Tuning an antibody Fv against a winged helix DNA-binding protein

The surface this antibody covered on its target, a winged helix DNA-binding protein, was made of several helices and their neighboring loops, with aromatic side chains set among charged ones. Every structure and every shift in binding described here came from a model's predictions, with nothing measured.

Target sequence: MSESHNDDVLWIMHMIMHRYRAKQFELLRDGNYDITHMEAKVLSYLGRYPGAVQGDLSRFMERDKAQLARLIKGLRDKSLLTSDPDAVDRRIMRLTLTEAGREVKKIMHLQGQELKKVAIEGLSEEEHQQLLSLVRRVYDNFEQQ

Starting antibody: VH: EVQLLESGGDLIQPGGSLRLSCAASGVRLSKHPMSWVRQAPGKGLEWVSIISAAGNTAYADSVKGRFTISRDNSKNTLYLQMHSLRAEDTAVYYCARYSFPLNEVVWGKGTTVTVSS VL: DIVMTQSPSFLSASVGDRVTITCRASQGIDDSLAWYQQKPGKAPKLLIQAADTLASGVPSRFSGSGSGTEFTLTISSLQPEDFATYYCQQFSLQSTTFGQGTKVEIK

In silico complex, binder last:
């Protein structure tokens, strides 16, 4: 076969994200924060959108209700988030980070800032902007599907 | 690329009704939270309404009961239905789309609503 | 609704100055805060999201900091194109209120 993984932009992007996520969670495990990658993604979202409802999170996570319910239960059991009925429509469950959840999110944010520096090390400003432009164009192709 | 284009702004008398449209291209409207933000002449930005990706809505106190935000996914278009318009509703109205994955907010160019007798 | 209060409302500065704008929330909002730049006749432009995350294509002289109720936008070395009005916005899917704005003008 003449085709290789080195020529596949999507494969390389996948491997980049795999390594990025592994590095991001090393500190969490060393600090006794026992959460999964998907649980960490939920915490990142909730910090940006306080009081988000489960339906908004399901769309962001691209997961069905049952998968999301298990993630929420896991985070609730770890005391990293709470769920409460909406004050106006009590059939709607609102999700809020606890203080412990916000601390985990803070650690994830700091790790991410360090990894950004590593990722672009050695790139000129022009090269960095070219990469952003190209990757955004690739991302945009999927947003139209 | 993602583009937003507002339309439907007009000169209208107090008490009138108007529907603003925001046509989106380069993205499916239903995947993202969207909002209406207005700016009166010489004034700052004022949030008007938001609709979440899941379809939940919220409104500023100044427009509750008079304005309705909605989305038509088949036309990839956001709407703001305005009733009982007042002079203080005079503003440029922007639509905005929020993208968590890209850390980005895309703004339209705005459409002008003037409420005057 | 959460009230966002910016200070100062007006700032006169020279090219090359370090500029700092402060935004205070009436209640805790964690880091759910964005900063925008707006020039006359134009739509706002996102500078910072999540209190400290620089938006795509925004120069590195812009930075943000803060959490809870106190937030700061800093321009490390003011450039001619930076003279504009700046707004903070708290983001919640229940409301997304703005500060009143800070106009930065050339001295």
């Amino acid at each position: 076969m003449s085709e290789s993984h080195n020529d596949d932009v999507l494969w390389i992007m996948h491997m980049i994200m795999h390594r990025y996520r592994a590095k991001q969670f090393e500190l969490l495990r060393d600090g006794n924060y026992d959460i999964t990658h998907m649980e960490a993604k939920v915490l990142s979202y909730l910090g940006r959108y306080p009081g988000a409802v489960q339906g908004d999170l399901s769309r962001f996570m691209e997961r069905d209700k049952a998968q999301l319910a298990r993630l929420i239960k896991g985070l609730r059991d770890k005391s990293l988030l709470t769920s409460d009925p909406d004050a106006v429509d009590r059939r709607i469950m609102r999700l809020t980070l606890t203080e412990a959840g916000r601390e985990v999110k803070k650690i994830m944010h700091l790790q991410g800032q360090e990894l950004k520096k590593v990722a672009i090390e050695g790139l000129s400003e022009e090269e960095h902007q070219q990469l952003l432009s190209l990757v955004r164009r690739v991302y945009d192709n999927f947003e139209q599907q | 690329e993602v583009q937003l284009l507002e339309s439907g702004g007009d000169l209208i008398q107090p008490g009138g009704s108007l529907r603003l449209s925001c046509a989106a291209s380069g993205v499916r409207l239903s995947k993202h939270p969207m909002s209406w933000v207005r700016q009166a002449p010489g004034k700052g930005l004022e949030w008007v309404s938001i609709i979440s990706a899941a379809g939940n809505t919220a409104y500023a106190d100044s427009v509750k009961g008079r304005f309705t935000i909605s989305r038509d996914n088949s036309k990839n278009t956001l709407y703001l239905q305005m009733h009982s318009l007042r002079a203080e509703d005079t503003a440029v109205y922007y639509c905005a789309r929020y993208s968590f994955p890209l850390n980005e907010v895309v703004w339209g160019k705005g459409t002008t609503v003037t409420v005057s007798s | 609704d959460i009230v966002m209060t910016q200070s100062p409302s007006f700032l006169s500065a020279s090219v090359g100055d370090r500029v700092t704008i402060t935004c205070r929330a009436s209640q805790g909002i964690d880091d759910s805060l964005a900063w925008y730049q707006q020039k006359p006749g134009k739509a706002p432009k996102l500078l910072i999201q999540a209190a400290d995350t620089l938006a795509s294509g925004v120069p590195s002289r812009f930075s943000g900091s803060g959490s809870g109720t106190e937030f700061t936008l800093t321009i490390s070395s003011l450039q001619p194109e930076d003279f504009a009005t700046y707004y903070c916005q708290q983001f919640s899917l229940q409301s997304t209120t703005f500060g009143q704005g800070t106009k930065v003008e050339i001295k």

Numbering runs sequentially along each chain, and antibody residues are marked heavy or light. Each variant was built on the best design so far, called the working design, and compared with it.

The first variant combined heavy S52->K and heavy L102->E. The serine, in CDR-H2, had hydrogen bonded to target D56, and the leucine, in CDR-H3, had rested against target Y139. The pair underperformed badly in silico and was dropped. The model could not place the antibody reliably, so there were no new contacts to read. Lysine may have been too long for the serine's spot, or glutamate too polar for the leucine's.

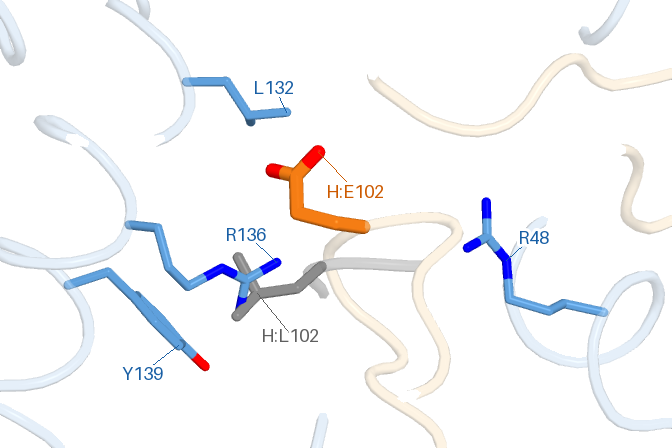
Heavy L102->E near target R48, L132, R136 and Y139, with the old side chain gray, the new one orange and the target blue. Here and below, any dashes link polar atoms that lie close in one sampled model; the text goes by what most predictions agree on, which may be fewer bonds.

Heavy S52->K was also tried with heavy F100->L and light S32->D. Besides the heavy S52 bond to target D56, this involved the CDR-H3 phenylalanine lying against target S44, Y45, R48, Y49 and F60, and a CDR-L1 serine that touched target P50 and bonded to the G47 backbone. In silico it underperformed by a wide margin, again without a trustworthy binding mode. The lysine common to both failures was a suspect, but it was never tested alone.

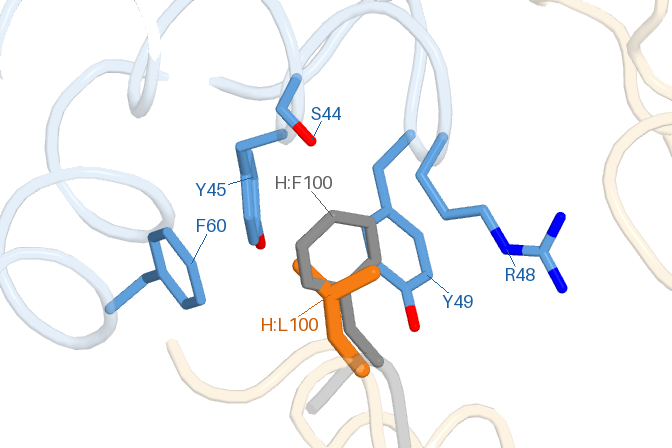
Heavy F100->L among target S44, Y45, R48, Y49 and F60.

Light D30->Y replaced a CDR-L1 aspartate that lay against target R102 and formed a salt bridge with it. This variant strongly outperformed the start in silico and became the working design. The tyrosine still leaned on R102, while neighboring light D31 took over the salt bridge. Light S92 gained contact with target P50, and light S32 lost its bond to G47. An aromatic ring can offer arginine a broad face, so the loop plausibly gained packing without giving up charge pairing.

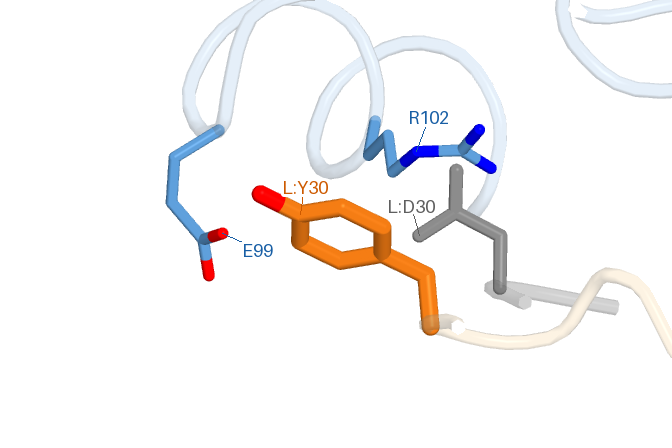
Light D30->Y beside target E99 and R102.

Heavy F100->V shrank the side chain that met target S44, Y45, R48, Y49 and F60, at a position whose backbone also bonded to Y49. It underperformed in silico and was not kept. Valine preserved the backbone bond and the contacts with Y45, R48 and Y49, but no longer reached S44 or F60. It was probably too short to fill this largely aromatic pocket.

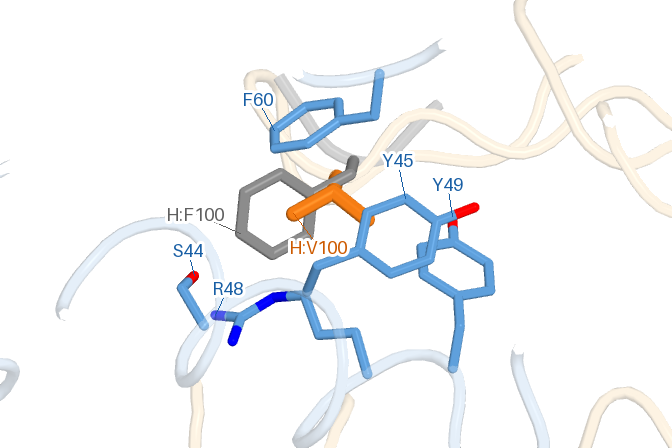
Heavy F100->V with target S44, Y45, R48, Y49 and F60.

Heavy N103->R changed a CDR-H3 asparagine that only grazed target R48 in the working design. The result was severe underperformance in silico, and the asparagine stayed. No dependable complex emerged, but a long positive side chain next to R48 could have brought both crowding and repulsion. A light contact evidently did not mean a tolerant position.

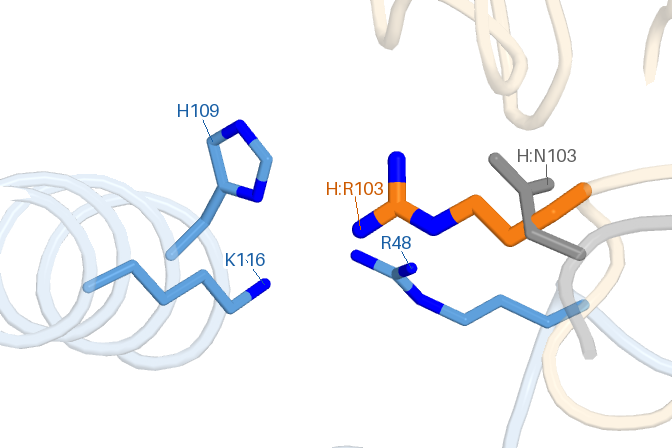
Heavy N103->R near target R48, H109 and K116.

Heavy A54->S came together with heavy Y98->D. The CDR-H2 alanine had sat against target G55 and D56, bonding to D56 through its backbone, and the CDR-H3 tyrosine had touched target Y49. Together they outperformed the working design in silico, and both were carried forward. The serine kept the old contacts and added a side-chain hydrogen bond to D56. The aspartate stayed against Y49, hydrogen bonded to it and formed a salt bridge with target R48. Elsewhere, light Q94 gained a bond to target D86, while the heavy F100 backbone bond, the light D31 bridge to R102 and the light S92 contact dropped out. Better polar pairing likely outweighed those losses, though neither change could claim the gain alone.

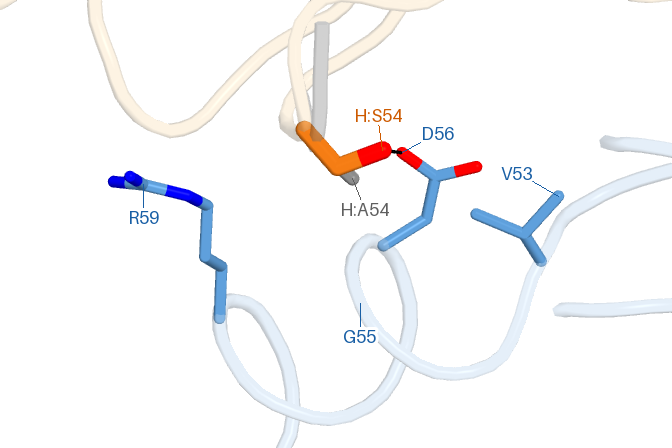
Heavy A54->S beside target V53, G55, D56 and R59.

In CDR-H1, heavy K31->R and heavy H32->Y replaced a lysine paired with target E62 and a histidine that brushed target E143. The variant performed about the same in silico, so neither was adopted. Arginine kept the E62 salt bridge, tyrosine hydrogen bonded to E143, and light D31 regained R102, while light Q49 slipped off target R48. The added bonds brought no net predicted benefit.

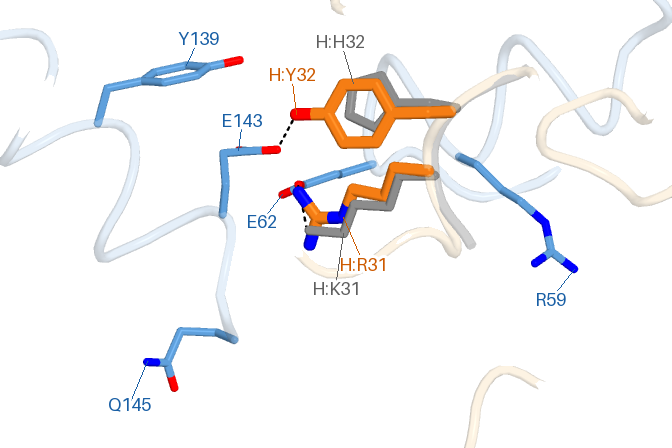
Heavy K31->R and H32->Y with target R59, E62, Y139, E143 and Q145.

Heavy P33->V swapped a CDR-H1 proline that rested on target Y49. In silico it was level with the working design, which stayed as it was. Valine touched the same tyrosine, suggesting that either small nonpolar side chain could serve. Light D31 again picked up R102, and heavy A53 lost a backbone bond to target R59.

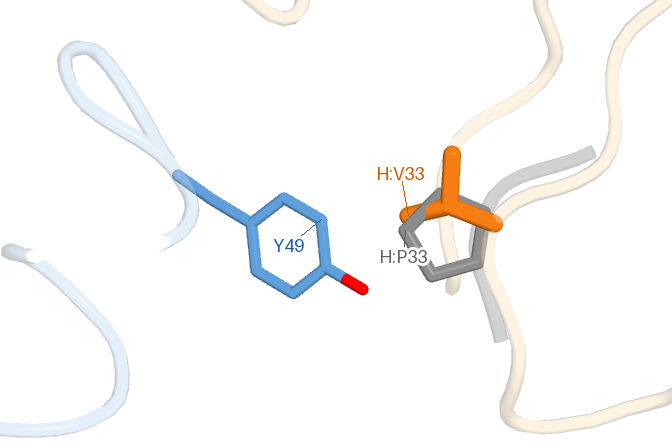
Heavy P33->V against target Y49.

Heavy P33->V was then combined with heavy G26->K and light F91->Y. The proline had contacted target Y49, the CDR-H1 glycine had skimmed D140 and Q144, and the CDR-L3 phenylalanine had lain against R48 and Y49. This set outperformed in silico, and all three changes entered the working design. Valine stayed on Y49, lysine only brushed E143 and Q144, and the new tyrosine lay against R48 and P50. Heavy P101 gained contact with target F60, and light Q49 left R48. Since the valine had been neutral alone and the lysine was peripheral, repacking around light Y91 was a plausible but unproven explanation.

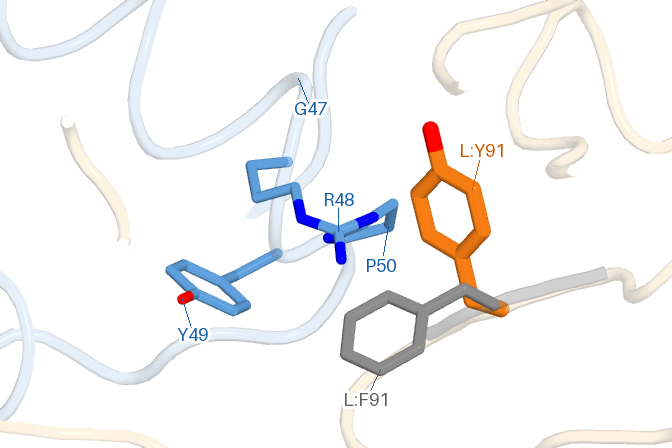
Light F91->Y near target G47, R48, Y49 and P50.

Light S92->T added a methyl group to a CDR-L3 residue that was by then touching target P50 again. It made no real difference in silico and was set aside. Threonine held the same contact, and light Q94 settled against target G51 and bonded to its backbone. There seemed to be room for the methyl, but little reward.

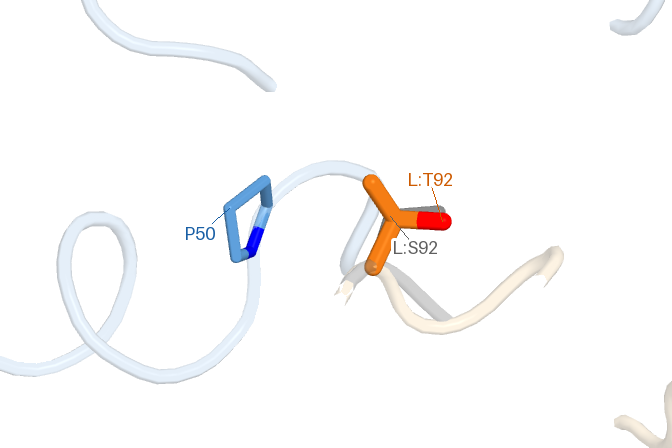
Light S92->T next to target P50.

Heavy K26->G, a reversion at the fringe near target E143 and Q144, was paired with heavy A53->L, where the CDR-H2 alanine touched target R59 and bonded to D56 through its backbone. The outcome in silico was a draw, leaving the working design unchanged. Glycine remained marginal, and leucine reached R59 and F60 but lost the D56 bond. Heavy P101 came off F60 as light Q49 returned to R48, so contacts seemed mostly to have been traded. The result also hinted that heavy K26 contributed little.

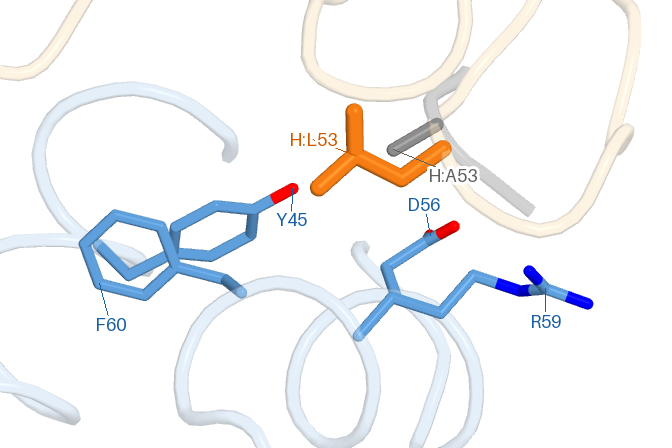
Heavy A53->L with target Y45, D56, R59 and F60.

Heavy R28->I altered a CDR-H1 arginine in loose contact with target E143, Q144 and Q145. It neither outperformed nor underperformed in silico and was not retained. Isoleucine nestled against Q144 and Q145 and made a backbone-to-backbone bond with E143, while heavy A53 lost its bond to D56. Contacts at the very end of the target chain may have been too flexible to matter much.

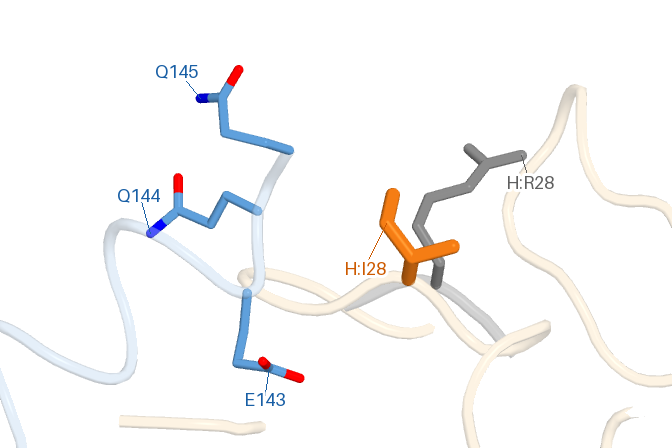
Heavy R28->I beside target E143, Q144 and Q145.

Heavy N56->S shortened a CDR-H2 asparagine that lay against target V53. In silico the two designs were comparable, so the asparagine remained. Serine gave up V53 and hydrogen bonded to target R94, apparently an even exchange.

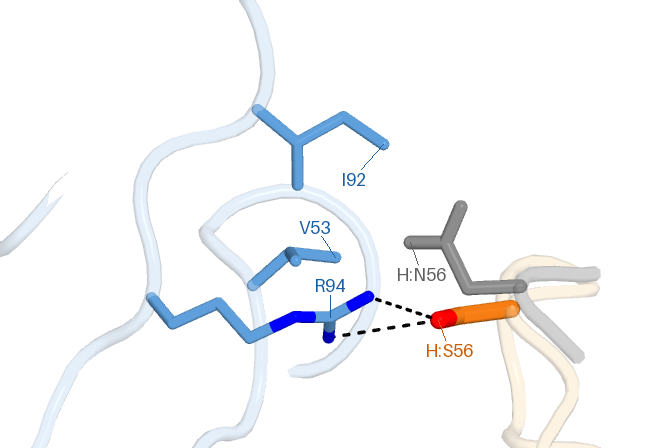
Heavy N56->S near target V53, I92 and R94.

Heavy A53->L, heavy N56->V and light L93->M were made together. The alanine had contacted target D56 and R59, the asparagine V53, and the CDR-L3 leucine Y49, G51 and A52, with a backbone bond to P50. The variant roughly matched the working design in silico and was not taken up. The new leucine spread across Y45, R59 and F60, valine stayed on V53, and heavy H32 bonded to E143, but methionine found no lasting partner. Gains on the heavy chain may have masked a loss on the light.

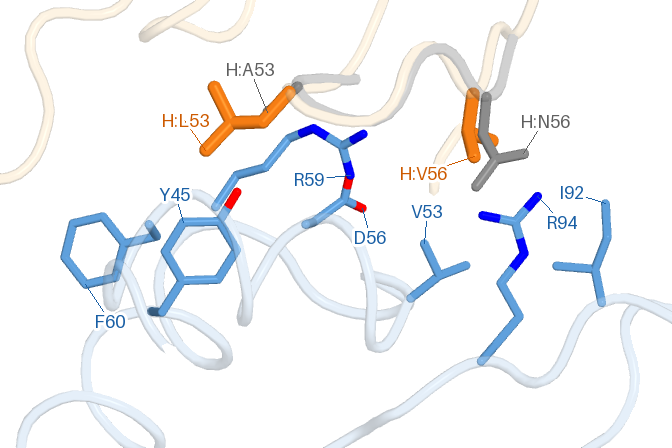
Heavy A53->L and N56->V with target Y45, V53, D56, R59, F60, I92 and R94.

Heavy D98->W put a large aromatic in place of the aspartate that bridged to target R48 and both touched and hydrogen bonded to Y49. It underperformed in silico and was discarded. Tryptophan lay against both residues but made neither polar interaction, and heavy P101 lost F60. This suggested that the site valued a compact negative group over bulk, consistent with the earlier gain when tyrosine left this position.

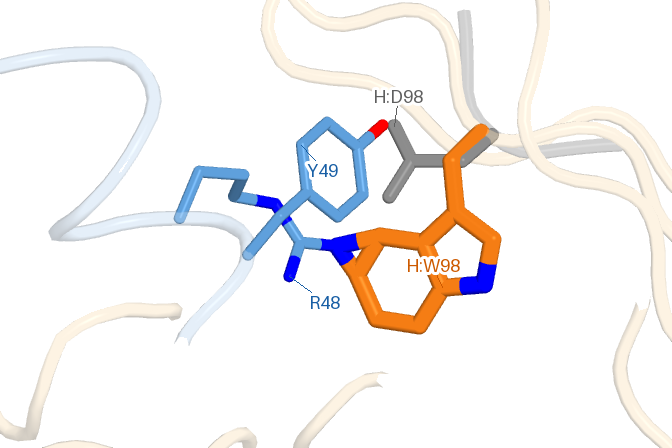
Heavy D98->W against target R48 and Y49.

The best design overall carried heavy G26->K, P33->V, A54->S and Y98->D with light D30->Y and F91->Y. It far outperformed the start in silico, with a confidently predicted interface.

Its sequence: VH: EVQLLESGGDLIQPGGSLRLSCAASKVRLSKHVMSWVRQAPGKGLEWVSIISASGNTAYADSVKGRFTISRDNSKNTLYLQMHSLRAEDTAVYYCARDSFPLNEVVWGKGTTVTVSS VL: DIVMTQSPSFLSASVGDRVTITCRASQGIYDSLAWYQQKPGKAPKLLIQAADTLASGVPSRFSGSGSGTEFTLTISSLQPEDFATYYCQQYSLQSTTFGQGTKVEIK

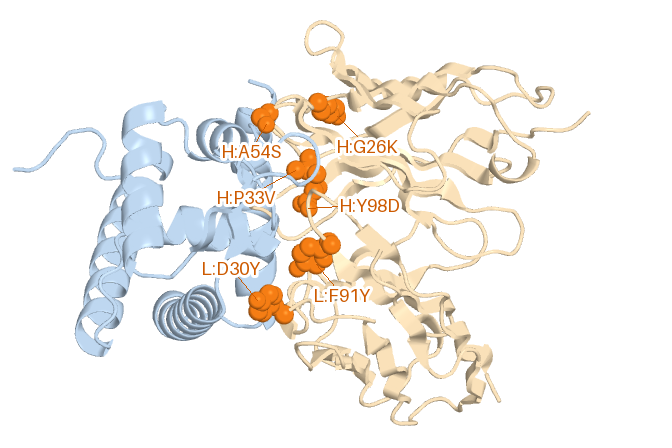
The whole final complex, with the target pale blue, the antibody pale orange and side chains that differ from the start as orange spheres.

The predictions favored a binder centered on target R48 and Y49, with a large aromatic at heavy 100 reaching across to S44 and F60, an aspartate at heavy 98 for polar pairing, and a ring at light 91 against R48 and P50. Target D56 was matched by small hydrogen-bonding serines at heavy 52 and 54. At target R102, the favored arrangement was tyrosine at light 30, with light D31 pairing with R102 and K105. Heavy L102 on Y139, heavy E104 on R136 and heavy R97 on E143 rounded out the modelled interface.

The predictions argued against shrinking heavy 100, putting a bulky aromatic at heavy 98 or placing arginine at heavy 103, and less conclusively against lysine at heavy 52. The substitutions tried at heavy 28, 31, 32, 53 and 56 and light 92 were tolerated, but their new contacts did not improve predicted binding.